# A helical minibinder on a Kre9/Knh1-like domain

The binder covers a patch of β-strands and adjoining loops on the yeast cell wall synthesis Kre9/Knh1-like N-terminal domain-containing protein from Agaricales. This surface mixes hydrophobic side chains with polar ones and exposed backbone.

Target sequence: MFNKIALVAAVLSPLVHALTLNTPASAVATEPLLVTWSTTPGDQPFSLELANSGSGEQIALANNVNPADESITVTLPNVSGGGFTLEAVNFGDNADVFATSAPFSISAPPS

Starting 69-residue binder: SDEEIKEFLEEMMEKLEEAIEEVGDEDEEKAEKYRELLNQADQQRAFFPGGNGEWVYEYFEQRFENISQ

Predicted structure:
Amino acid sequence: MFNKIALVAAVLSPLVHALTLNTPASAVATEPLLVTWSTTPGDQPFSLELANSGSGEQIALANNVNPADESITVTLPNVSGGGFTLEAVNFGDNADVFATSAPFSISAPPS
Amino acid sequence: SDEEIKEFLEEMMEKLEEAIEEVGDEDEEKAEKYRELLNQADQQRAFFPGGNGEWVYEYFEQRFENISQ
């Protein structure tokens, strides 16, 4: 009575960010934009940034965002064109990007 | 007010320029982090007149402190 298989493999549950930023369908420079995302328990506070690697823009839109809110309304900067992404960046370490949206366009403000 | 936030960003840019000069000979990685934040502060000032809120103070001060540690 000595060879009982009682081994339970420890399952390493990765502590990954499951935050997924939704890509805006309509965005207009200088106007409010509703940003939405999905989250899981354990997601950390983040900064919301607007990026465009082609044009070199990186502009903060909001700070210390609570992922449990699942949405925030921000005012877009006066930039326009294609190739913009939203980024959720670690509040404590801006090199750590939790999520990036698909590319989208920002329309120019009315003249 | 938007003028107060713009002045803060200008002061942050000056502070970052001084930090880059102070560190650049000793720690290239740290200097590059300061330059990245400097560029971001300049863009925040240039492209976001009106619509910046007081959250901007926390954003840049926290990031500056994180680099300077």

Helix 2 of the binder lies along target residues Gly56 to Ala60, the following loop meets target Pro77, and helix 3 reaches toward target Phe91. All structures, and all gains, losses and neutral effects, are computational estimates rather than measurements. Mutations are always in the binder, and each design is compared with the best so far, called the working design.

## The two contact helices

The first design combines Glu58Gln and Arg63Tyr in helix 3. Glu58 rests on target Phe91, while Arg63 hydrogen-bonds to target Ser47 and the Phe91 backbone and touches target Asn94. Calculations indicate that the pair strongly disfavors complex formation. No reliable binding pose emerges. A rigid ring may be unable to replace arginine's flexible hydrogen bonding, although neither mutation is isolated.

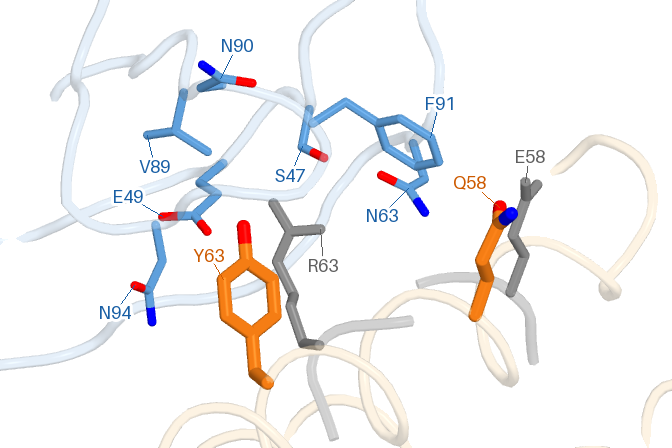
Arg63Tyr and Glu58Gln near target Ser47, Phe91 and Asn94, with old side chains in gray, new ones in orange and target residues in blue. The close-ups each come from a single predicted structure, whose polar contacts are dashed; the text counts only contacts that most of the models share.

Next come Gln44Phe and Glu58Leu. Gln44, in helix 2, contacts target Ala60 and hydrogen-bonds to its backbone, and Glu58 lies against target Phe91. All told, this variant is predicted to bind far more weakly. Its placement is uncertain. Phenylalanine cannot supply the side-chain hydrogen bond, which plausibly contributes.

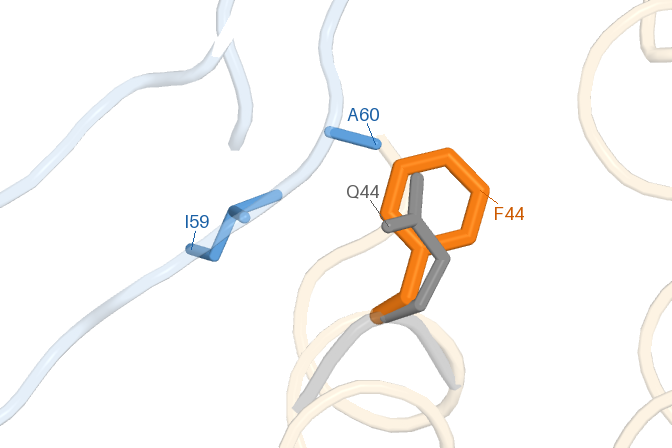
Gln44Phe beside target Ile59 and Ala60, with the variant overlaid on the earlier pose.

Glu36Pro and Gln40Ala both alter helix 2, where Glu36 has no persistent target contact and Gln40 leans on target Gln58. Grafting them onto the working design loosens its predicted grip. Ala40 only grazes Gln58, and binder Gln43 loses its hydrogen bond to the target Gly56 backbone. Reduced packing or helix distortion by proline could be responsible.

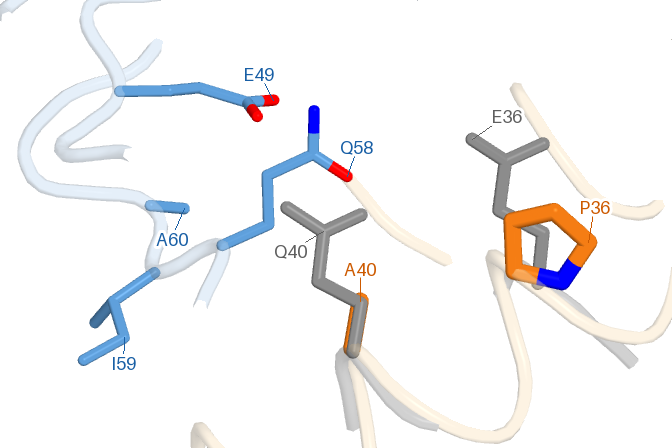
Gln40Ala and Glu36Pro, shown with target Gln58, Ile59 and Ala60.

Gln44Asn shortens the amide that bonds to target Ala60. It comes with Phe47His, where Phe47 packs against target Ile59 and Val79 and shares a backbone hydrogen bond with target Asn78. Set against the working design, the variant shows superior predicted binding, and both mutations are carried forward.

Asn44 keeps the Ala60 bond and also touches Ile59, while His47 preserves the phenylalanine's contacts. Binder Gln40 gains a hydrogen bond to target Asn94, and binder Pro49 reaches target Thr30, though the bond from Gln43 to target Gly56 is lost. The shorter amide may seat the helix more snugly, but the credit cannot be divided.

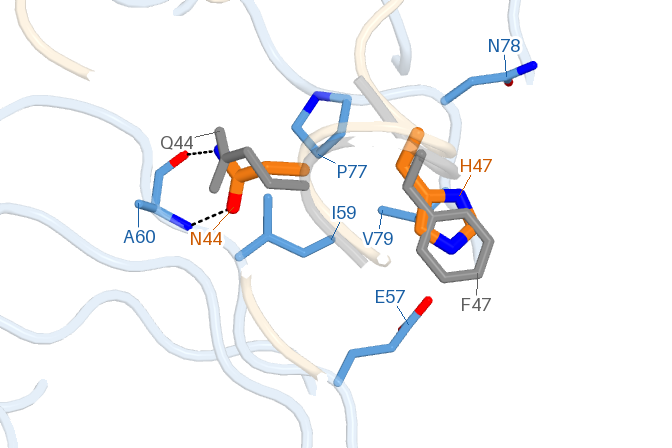
Phe47His and Gln44Asn beside target Ile59, Ala60, Asn78 and Val79.

Asn44His then replaces that amide, together with Tyr59Val in helix 3. Tyr59 covers target Ser47, Ala60 and Asn63 and hydrogen-bonds to target Glu49. The combination is computed to be highly unfavorable for binding, and the complex has no dependable arrangement. Valine lacks tyrosine's reach and hydroxyl, and histidine may crowd the target strand.

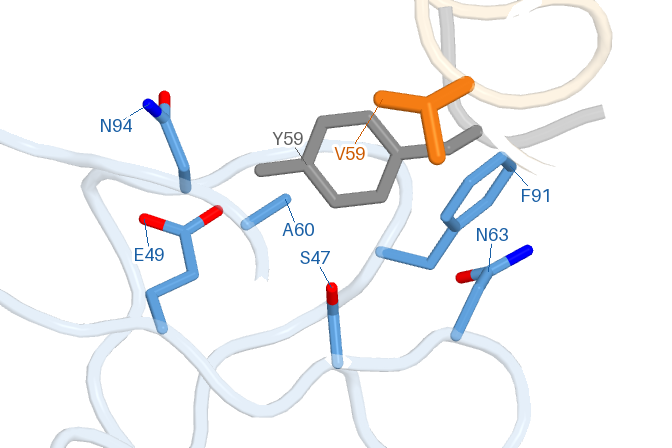
Tyr59Val near target Ser47, Glu49, Ala60 and Asn63.

Gln40Arg and Asn44Asp introduce charges where Gln40 bonds to target Asn94 and Asn44 meets target Ile59 and Ala60. Within the binder, these changes sharply decrease predicted affinity. Arg40 forms a salt bridge with target Glu49 and bonds to target Gln58. Asp44 retains a bond to the Ala60 backbone but loses its packing, and binder Tyr59 and Arg63 also give up contacts. The salt bridge apparently cannot offset these losses or the possible cost of shielding a carboxylate from water.

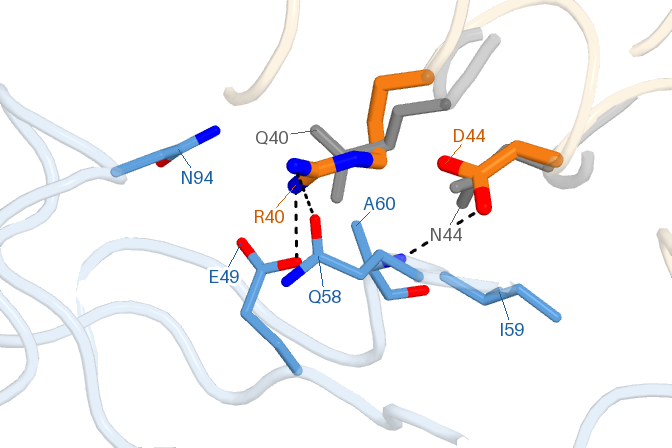
Gln40Arg and Asn44Asp beside target Glu49, Gln58, Ile59 and Ala60.

## The connecting loop and nearby helix 3

Pro49Ala changes a loop residue lying on target Thr30 and Pro77. It is paired with Trp55Gln, whose original ring spans target Ala60 to Asn63. Calculations indicate that the pair favors complex formation, and it joins the working design.

Ala49 keeps both contacts, while Gln55 touches target Ala62 and bonds to the target Asn63 backbone. Binder Asn52 now packs against target Val74 and bonds to the target Thr75 backbone, and the bond from Gln43 to target Gly56 returns. Removing the bulky ring, the proline constraint or both may let the loop settle onto the target.

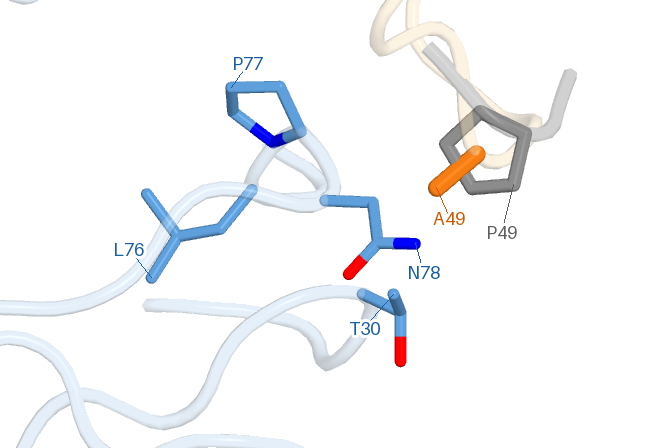
Pro49Ala beside target Thr30, Leu76, Pro77 and Asn78.

Gln55Trp restores the ring in place of those Ala62 and Asn63 contacts, alongside Arg63Gln, where arginine now lies on target Phe91 and Asn94. All told, the variant is expected to bind more weakly. Trp55 covers target Ala60 to Ala62, and Gln63 bonds to the backbones of Phe91 and Asn94, but binder Asn52 loses its hold on target Val74 and Thr75. This fits the idea that tryptophan keeps the loop away, although Arg63Gln may also contribute.

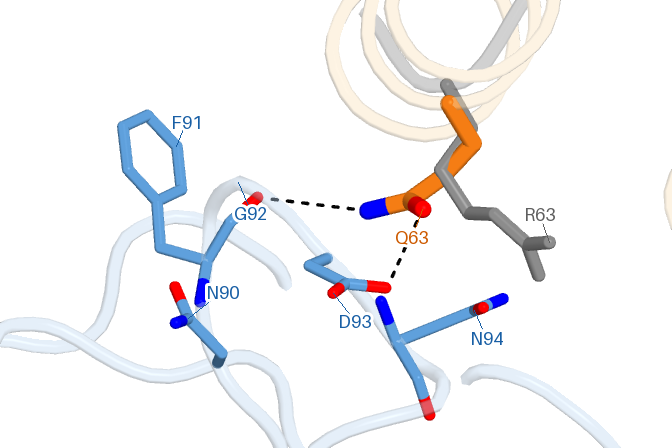
Arg63Gln beside target Phe91, Gly92 and Asn94.

Ala49Ser and Val56Ser add hydroxyls where Ala49 meets target Thr30 and Pro77 and Val56 skims target Ala60. Grafting them onto the working design greatly loosens its modelled grip, leaving no well-defined pose. Serine may suit the nonpolar proline contact poorly, or the loss of valine may destabilize helix 3.

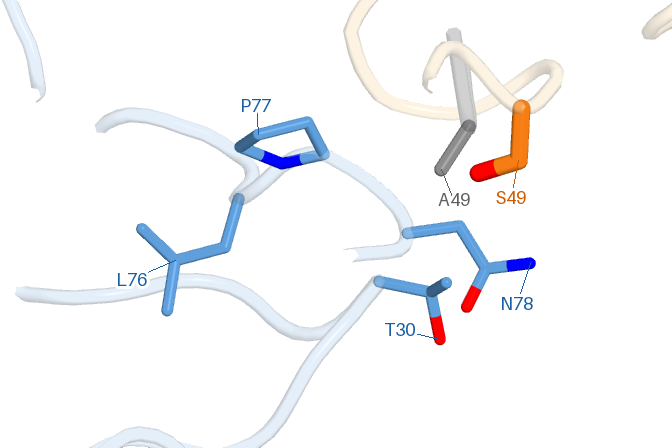
Ala49Ser near target Thr30 and Pro77.

Asn52His is introduced alone, at the loop residue that packs against target Val74 and Thr75 and bonds to the Thr75 backbone. Compared with the working design, its predicted binding is far inferior. His52 makes no lasting target contact, and binder Gln43 and Gln55 lose their bonds to the backbones of target Gly56 and Asn63. The compact amide appears to anchor the loop in a way that the larger ring cannot.

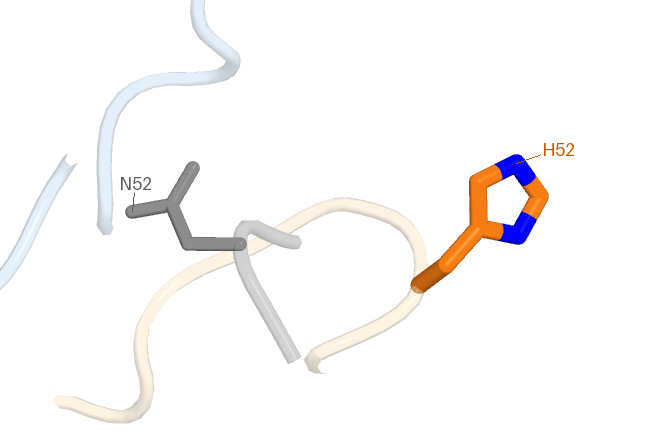
Asn52His, with the earlier binder overlaid on the new pose and no target residue close enough to draw.

## The amino terminus and the Phe91 edge

Asp2Ser removes a negative charge in helix 1, at a position with no persistent target contact. The mutation is predicted to be favorable for binding and is retained. Ser2 also stays clear of the target, while binder Gln62 gains a bond to the target Phe91 backbone. Less repulsion from this acidic target is conceivable, but local contacts do not explain the gain.

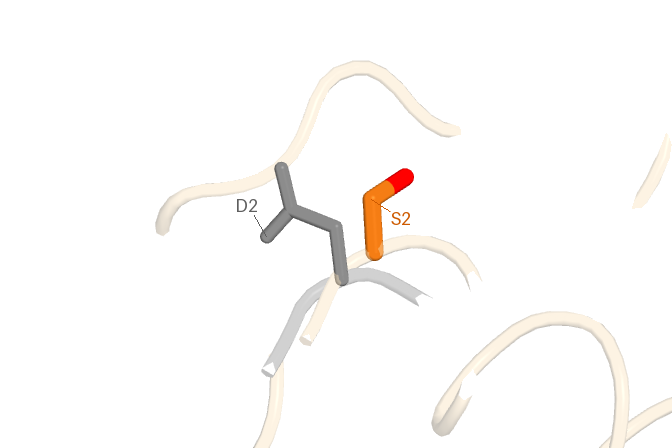
Asp2Ser, with no target residue close enough to draw.

Val56Ile and Asn66Tyr enlarge helix 3 residues that only brush target Ala60 and Phe91, respectively. Together they greatly decrease the binder's computed affinity. No credible pose is obtained. Added bulk may interfere at either site, and this design cannot distinguish them.

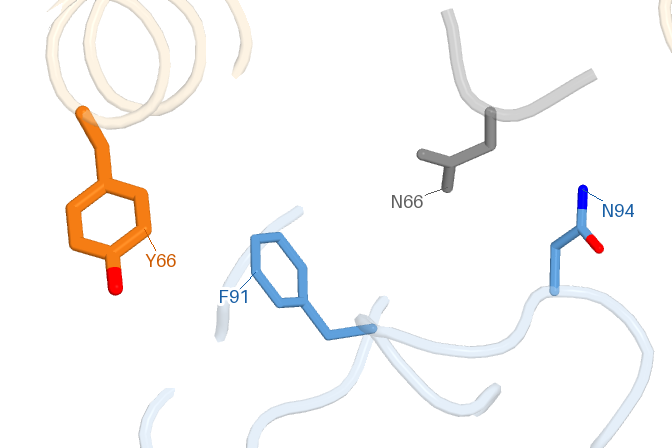
Asn66Tyr near target Phe91 and Asn94, with the double variant overlaid on the earlier pose.

Asn66Tyr is next made alone, again replacing the light contact with target Phe91. Calculations indicate that it strongly disfavors complex formation. The pose is again unresolved, so this mutation suffices to account for the preceding loss. A neighboring phenylalanine might seem to invite aromatic stacking, but this edge may lack room for another ring.

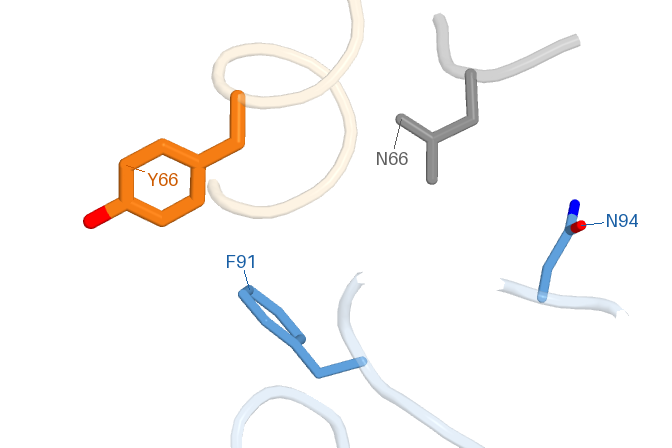
Asn66Tyr alone near target Phe91 and Asn94, overlaid on the earlier pose.

Glu58Gln is now combined with Gln62Ile. Glu58 at this stage just grazes target Asn63, whereas Gln62 bonds to that residue and to the backbone of target Phe91, on which it also packs. All told, the variant is predicted to bind much more weakly. Gln58 packs against Asn63 and Ile62 against Phe91, but the hydrogen bonds from position 62 disappear. Their loss is a likely cause, though Glu58Gln, present in an earlier unfavorable pair, cannot be excluded.

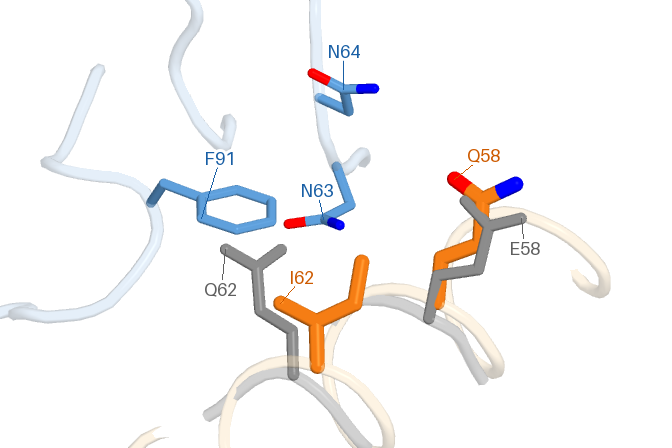
Gln62Ile and Glu58Gln beside target Asn63, Asn64 and Phe91.

## Along the Gln58–Ala60 strand

Gln40Val replaces a side chain that now rests on target Gln58 and bonds to its backbone. Grafting it onto the working design greatly weakens the predicted grip. Val40 still packs there but cannot form the bond, and binder Gln43 loses its bond to target Gly56. As with the alanine and arginine variants, the result suggests a preference for a neutral amide, and valine's β-branching may also strain the helix.

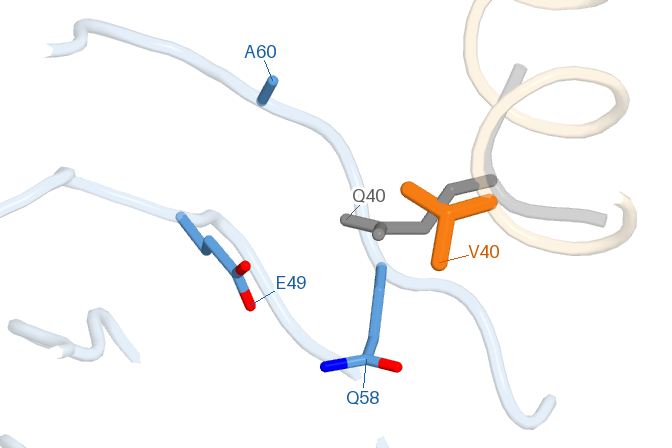
Gln40Val near target Glu49, Gln58 and Ala60.

Val56Ile is tested alone at the marginal contact with target Ala60. Its predicted binding is essentially indistinguishable from that of the working design, which is kept. Ile56 touches Ala60 just as lightly, so the extra carbon seems to add little. This supports Asn66Tyr as the source of the loss when the two are combined.

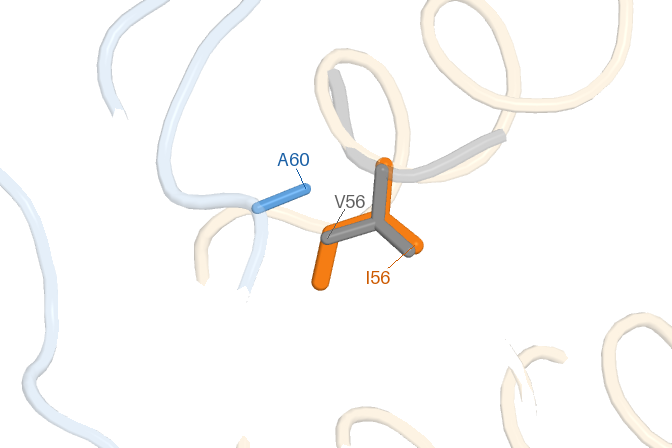
Val56Ile beside target Ala60.

## The resulting interface

The best design carries Asp2Ser, Gln44Asn, Phe47His, Pro49Ala and Trp55Gln. It has a confidently modelled interface and is predicted to bind far better than the starting binder.

Final sequence: SSEEIKEFLEEMMEKLEEAIEEVGDEDEEKAEKYRELLNQADQNRAHFAGGNGEQVYEYFEQRFENISQ

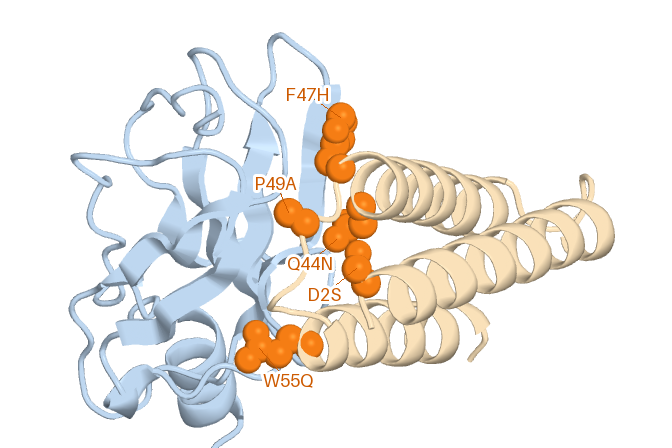
The final complex, with the target in pale blue, the binder in pale orange and side chains that differ from the start as orange spheres.

The predictions favor neutral amides that reach the target's exposed backbone. Binder Gln40, Gln43 and Asn44 engage the target strand from Gly56 to Ala60, Asn52 holds target Thr75, and Gln62 bridges target Asn63 and Phe91. Single mutations support this most directly at positions 40 and 52.

Around these bonds, the favored binder places His47 against target Asn78 and Val79, a small Ala49 against target Thr30 and Pro77, and Gln55 against target Ala62. Tyr59 supplies a broad ring with a hydroxyl for target Glu49, and Arg63 lies on target Asn94. These preferences rest on paired mutations and are less certain. Away from the interface, serine is preferred to aspartate at binder position 2, while position 56 accepts valine or isoleucine.

The clearest substitutions to avoid in the binder are valine at 40, histidine at 52 and tyrosine at 66. Paired mutations also caution against rings or negative charge at 44, tryptophan at 55 and isoleucine at 62. On this surface, the predictions generally favor well-placed hydrogen bonds over added hydrophobic bulk.